Designing a nanobody against a viral A-type inclusion protein

The target is a viral A-type inclusion protein from the Bacteroidota/Chlorobiota group: MRLIFLYVFILISCESKVDTHQSNMELLDDVVNIHDELMVKMKDLKSLKNELTQDGVEPDNQLILELDNARSSMMKFMKKFSEDFQFDKYPMDRESYQDIDEKGLSIVNDKLKGQKKIVLEVSELFETSIANAEAAIKN

The starting nanobody, numbered sequentially like the target: EVKLVESGGGLVQPGGSLRLSCAASGSISGFLFIGWYRQTPGKQRDLVADIDIFGFKIYGDSVKGRFTISRDNTKNTVYLQMNSLKPEDTAVYYCYGLMHEDEEYWGQGTQVTVSS

The two are predicted to dock like this:
């Protein structure tokens, strides 16, 4: 019975490649969805900074520094993503996974996990900097 | 080092279409944003459309639904399909790219004129 499972496990290696690809597509969707939400909020970072500046807040104030850091972190995330991935190749070209071996798919999986961690950190910086700036403006 | 070259501008009647092309001298995958601005005399350049490294597209309000930005990575080219053109779309259209936070690139501009 265990030897039969070992042979089935070897034959399932093609299914493991499909499973890794599916995991990659889910991770990529998560990263893209968070990225798209942050892109919508990029104008809020600039608008809040401008409003604080017009209210006399100095450039070295923590509110301004946090807004700038959120924007800079977004740009750094995008640059790092462009270094890890090309938008005309897998995983951005989803249909090309069939030309990639399982080791290659696993490398992409690890990179996408790293990218998801980074973009979630950027998302927290947006949330905090925007909330703090909005609270200060309302008062 | 990187050059952006526009083409496809011209004269068209209202309701017509044009397709602008922007060819980059290198890979467009290095641009965080690449797209189009336009300028009418006496005004600042306004965003028309851009596309980022994720394929996220931003359109100016006045062109939403009429213009479509796309990219062809094998040709290192970005396109602007301009449909249902109006006289107020008359402007010089510039290709724009942001490769880094401080690294902006502008093309020379191409004239689009929408007139009867």

All structures and binding effects here are model predictions, so experiments could show something different.

Is the nanobody mutation F56N, in CDR2, expected to enhance or reduce affinity? It is expected to reduce it greatly, so the starting design remains the baseline. F56 lies against the target's H35, D36 and M39, whereas asparagine only hydrogen-bonds to D36. That bond apparently cannot replace the broad surface of a ring.

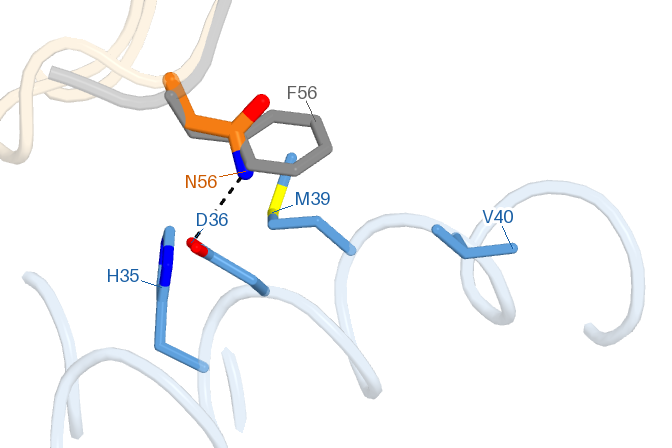
F56N beside target H35, D36, M39 and V40, with the old side chain gray, the new one orange and target residues blue. Throughout, dashed lines are the polar contacts of just the one model drawn; a bond that most other predictions lack is treated as absent in the text.

Would you classify predicted binding with F56R as increased, decreased or unchanged? Sharply decreased. Arginine forms a salt bridge with the target's D36 but gives up the ring's packing. The nanobody shifts, its F33 leaving target M39 and M75 and its S29 leaving F87. Pairing charges seems a poor trade for the fit it disturbs.

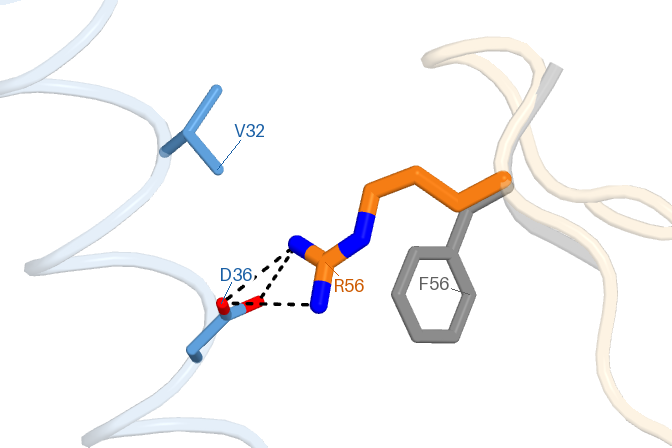
F56R near target V32 and D36, with the old binder laid onto the new pose.

Does I28V, in CDR1, weaken or strengthen modelled binding? Neither; it holds about steady, and the baseline stays. I28 touches F87 in a target loop, which the shorter valine no longer reliably reaches. The nanobody's S29 also loses F87, suggesting that these contacts contribute little.

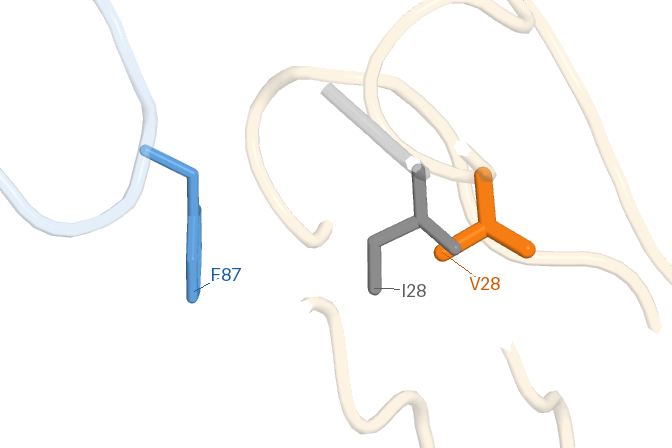
I28V beside target F87.

Could you tell me whether the F54L variant, altered in CDR2, is predicted to lose or gain affinity relative to the baseline? It loses affinity and is set aside. F54 sits among the target's V31, V32, H35, F77 and F81, a largely hydrophobic patch. Leucine keeps most of this packing but misses V31, and probably fills the space less fully.

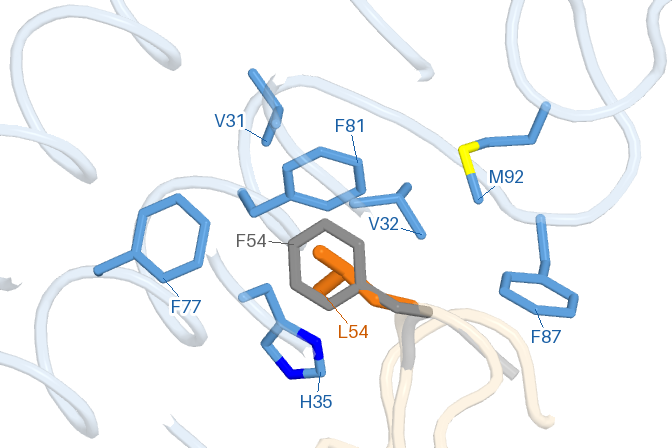
F54L among target V31, V32, H35, F77 and F81.

What does F33A+I53S+E103V do to computed binding? It weakens it severely. In CDR1, alanine loses the hold F33 has on target M39, M75 and M78. In CDR2, I53 rests against target M78, F81 and S82, while serine only grazes the surface. CDR3 position 103 makes no lasting contact either way. Lost hydrophobic packing is the likely cause, though the blame cannot be assigned to one mutation.

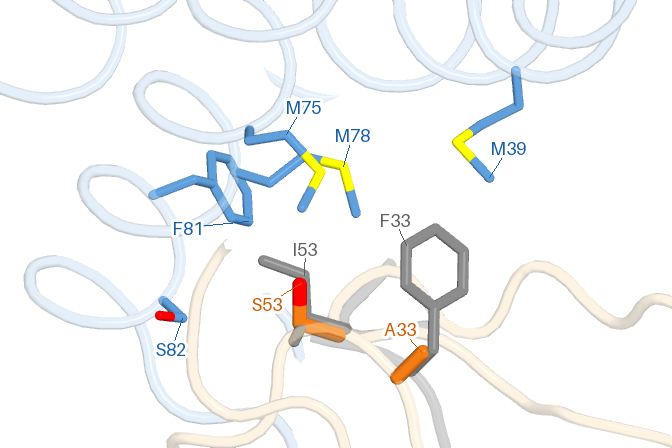
I53S and F33A near target M39, M75, M78, F81 and S82.

Is F56P expected to raise or lower affinity? It is expected to lower it. The nanobody repositions, and proline meets target F87 instead of H35, D36 and M39. New contacts appear, including a salt bridge from nanobody D102 to target K46, but F33 loses target M75 and M78. The new arrangement apparently does not repay the packing it abandons.

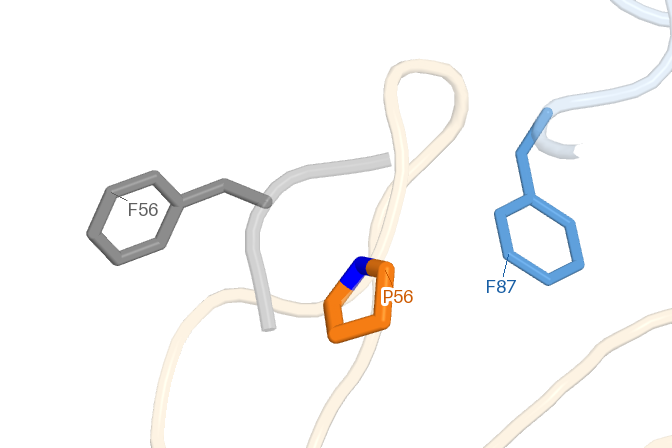
F56P near target F87, with the old binder laid onto the new pose.

Is predicted binding increased, decreased or unchanged by L32F, in CDR1? Greatly decreased. L32 nestles against the target's M78 and K79, but with phenylalanine the complex cannot be placed with confidence. The ring may be too bulky for this spot, although there are no reliable contacts to confirm that.

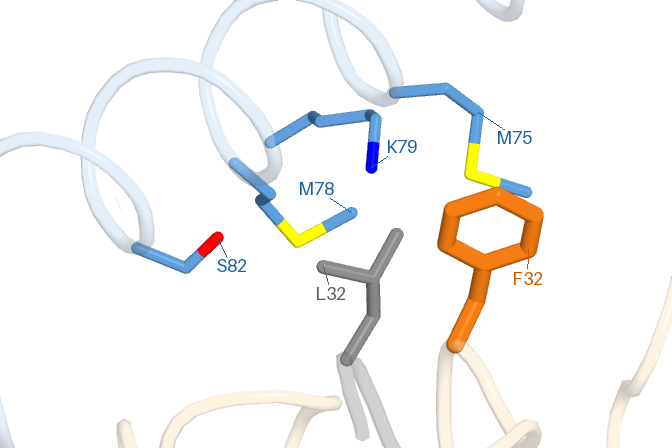
L32F near target M75, M78, K79 and S82.

Does F56Y weaken or strengthen modelled binding? It strengthens it, and this variant becomes the baseline. Tyrosine covers target H35, D36 and M39 just as phenylalanine does, so the contacts do not explain the gain. One possibility is that its hydroxyl suits the polar surroundings of D36 while the ring preserves the packing.

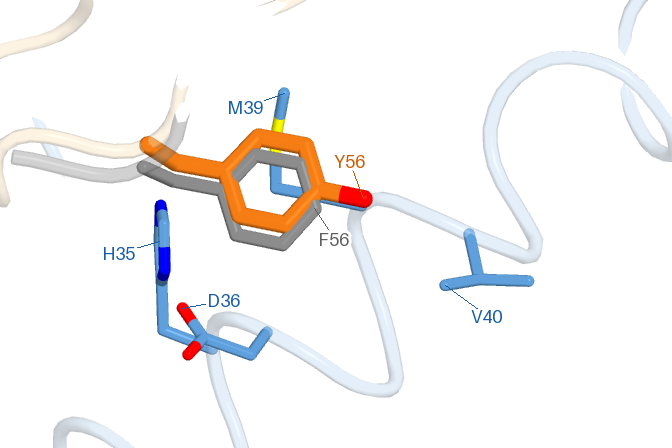
F56Y beside target H35, D36, M39 and V40.

Would the D52L variant, altered in CDR2, be predicted to lose or gain affinity? It loses heavily, and no dependable binding arrangement emerges. D52 hydrogen-bonds to the target's H35 and touches M78. Leucine is of similar size but its side chain cannot hydrogen-bond, which suggests that the polar link helps position the nanobody.

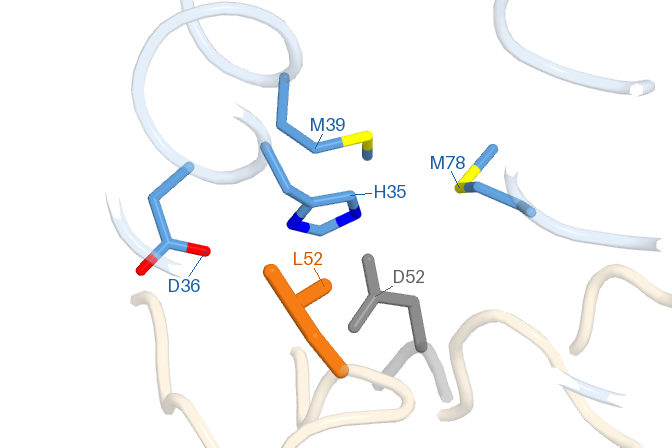
D52L near target H35, D36, M39 and M78.

What does L32K do to computed binding? It weakens it considerably. In the current baseline, L32 contacts target M75, M78 and K79, and lysine keeps only M78. Nanobody E101 gains a salt bridge to K79 but leaves M75, while I53 leaves M78. A long, positive side chain probably fits poorly beside methionines and another lysine.

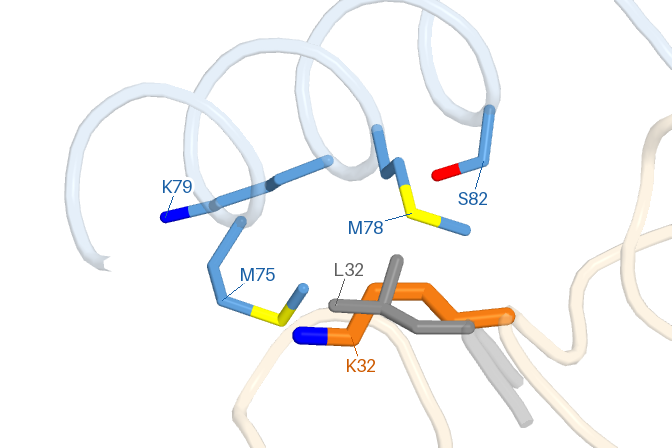
L32K near target M75, M78, K79 and S82.

Is F54L+Y56S+H100F expected to enhance or reduce affinity? It is expected to reduce it greatly. L54 misses target V31 and V32, and S56 trades the ring's packing for a hydrogen bond to D36. In CDR3, F100 extends the histidine's contact with target K79 to M75 and K76. Serine is a plausible culprit because it echoes F56N, but this variant does not isolate it.

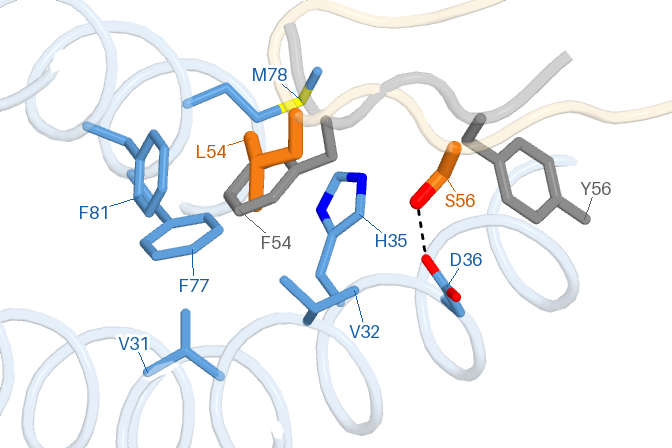
F54L and Y56S near target V31, V32, H35, D36, F77 and F81.

How would you classify predicted binding with F54Q: increased, decreased or unchanged? Sharply decreased. Where F54 settles against the target's valines, phenylalanines and H35, glutamine leaves the model without a trustworthy placement. A polar amide is presumably much harder than leucine to accommodate in this oily patch.

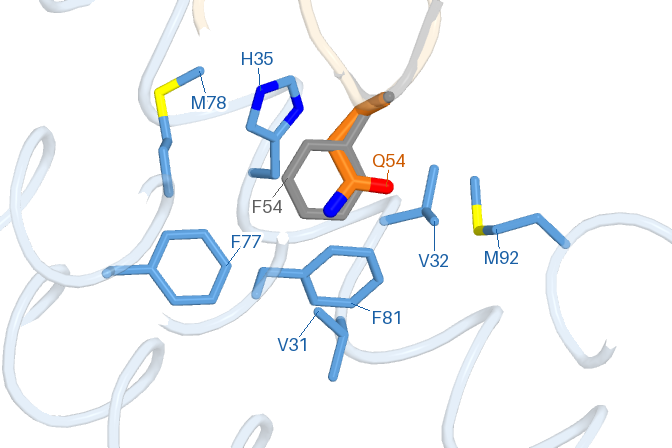
F54Q near target V31, V32, H35, F77 and F81, with the variant laid onto the earlier design's pose.

Does L32A+F54L+H100F weaken or strengthen modelled binding? It strengthens it, and all three mutations enter the baseline. A32 retains only target M75, L54 keeps H35, F77 and F81, and F100 lies against M78 and K79. Nanobody E101 and D102 gain salt bridges to target K79 and R71, respectively, although some packing elsewhere is lost.

Shrinking residue 32 may make room for F100 to reach M78, which that leucine used to cover. No single mutation can take the credit, however. F54L is unfavorable alone, and F54L+H100F fares badly when accompanied by L32 and S56.

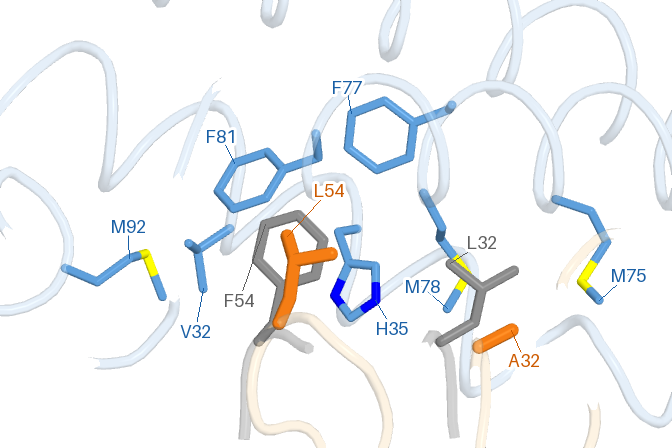
F54L and L32A near target H35, M75, F77, M78 and F81.

Can you say whether the I53V variant is predicted to lose or gain affinity? It does neither to any notable degree, so the baseline keeps isoleucine. Valine touches the same target residues, M78 and S82, and neighboring L54 picks up M78. A slightly smaller branched side chain seems sufficient here.

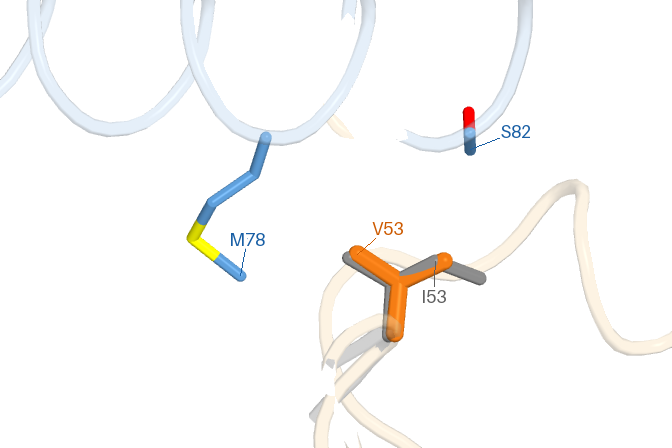
I53V beside target M78 and S82.

What does Y56F do to computed binding? It weakens it greatly. Both rings lie against target H35, D36 and M39, so again the contacts leave the difference unexplained. Still, tyrosine is now preferred in two different backgrounds, which points to a role for its hydroxyl even though no hydrogen bond is identified.

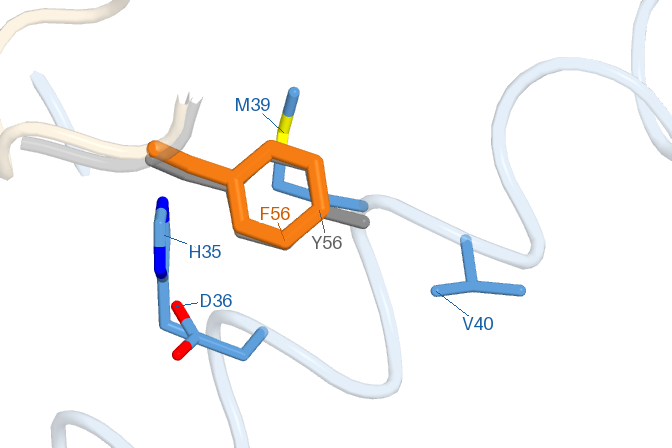
Y56F beside target H35, D36, M39 and V40.

Is F100Y expected to enhance or reduce affinity? It is expected to enhance it, and the mutation joins the baseline. Tyrosine preserves the packing on target M78 and K79 and adds a hydrogen bond to S82. Nanobody I28 and framework residue N73 also regain target F87, and N73 hydrogen-bonds to D88. The gain plausibly comes from adding a polar link without sacrificing the ring, perhaps helped by those loop contacts.

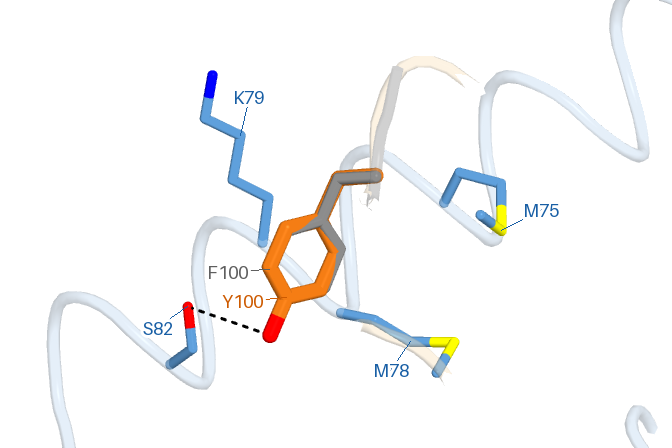
F100Y near target M75, M78, K79 and S82.

Does I53F leave predicted binding increased, decreased or unchanged? Decreased, so isoleucine stays. Phenylalanine keeps target S82 and reaches F81 but lets go of M78. Nanobody I28 also loses F87, L54 loses F77, and N73 loses its hydrogen bond to D88. The larger ring seems to nudge its neighbors out of place.

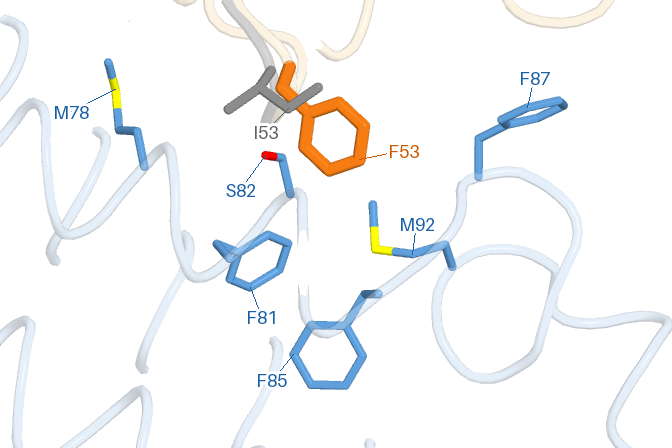
I53F near target M78, F81, S82 and F87.

The best design overall carries L32A+F54L+F56Y+H100Y. It has a confidently modelled interface and is predicted to bind far better than the starting nanobody.

Its sequence is: EVKLVESGGGLVQPGGSLRLSCAASGSISGFAFIGWYRQTPGKQRDLVADIDILGYKIYGDSVKGRFTISRDNTKNTVYLQMNSLKPEDTAVYYCYGLMYEDEEYWGQGTQVTVSS

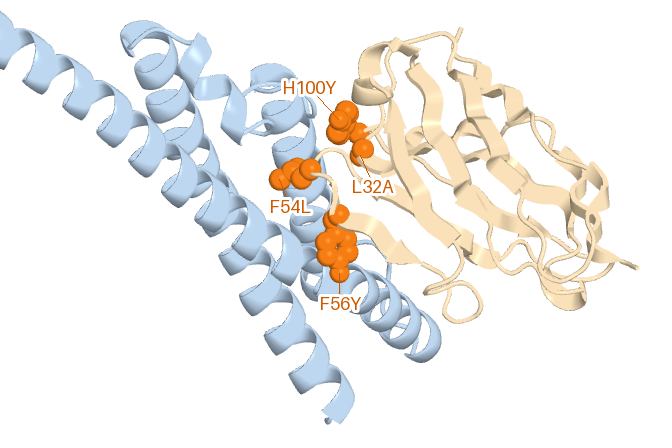
The final complex, with the target pale blue, the nanobody pale orange and side chains that differ from the start as orange spheres.

For this target, the predictions favor hydrophobic packing on the helical surface, with polar groups that add to that packing. At nanobody position 56 they favor tyrosine over target H35, D36 and M39, and at position 100 tyrosine against M78 and K79, bonding to S82. They favor aspartate at 52 to engage H35, a compact branched residue at 53 beside M78, and a hydrophobic residue at 54 against F77 and F81. F33 appears worth keeping against M39 and M78, though it is changed only alongside other mutations. Alanine at 32 and leucine at 54 are supported only in combination with a ring at 100. Nanobody E101 and D102 supply charge partners for target K79 and R71, while position 28 tolerates a smaller side chain.

The predictions disfavor phenylalanine or lysine at 32, leucine at 52, a large ring at 53 and a polar amide at 54. They also consistently disfavor giving up the aromatic ring at 56, even for a hydrogen bond or salt bridge to the target's D36.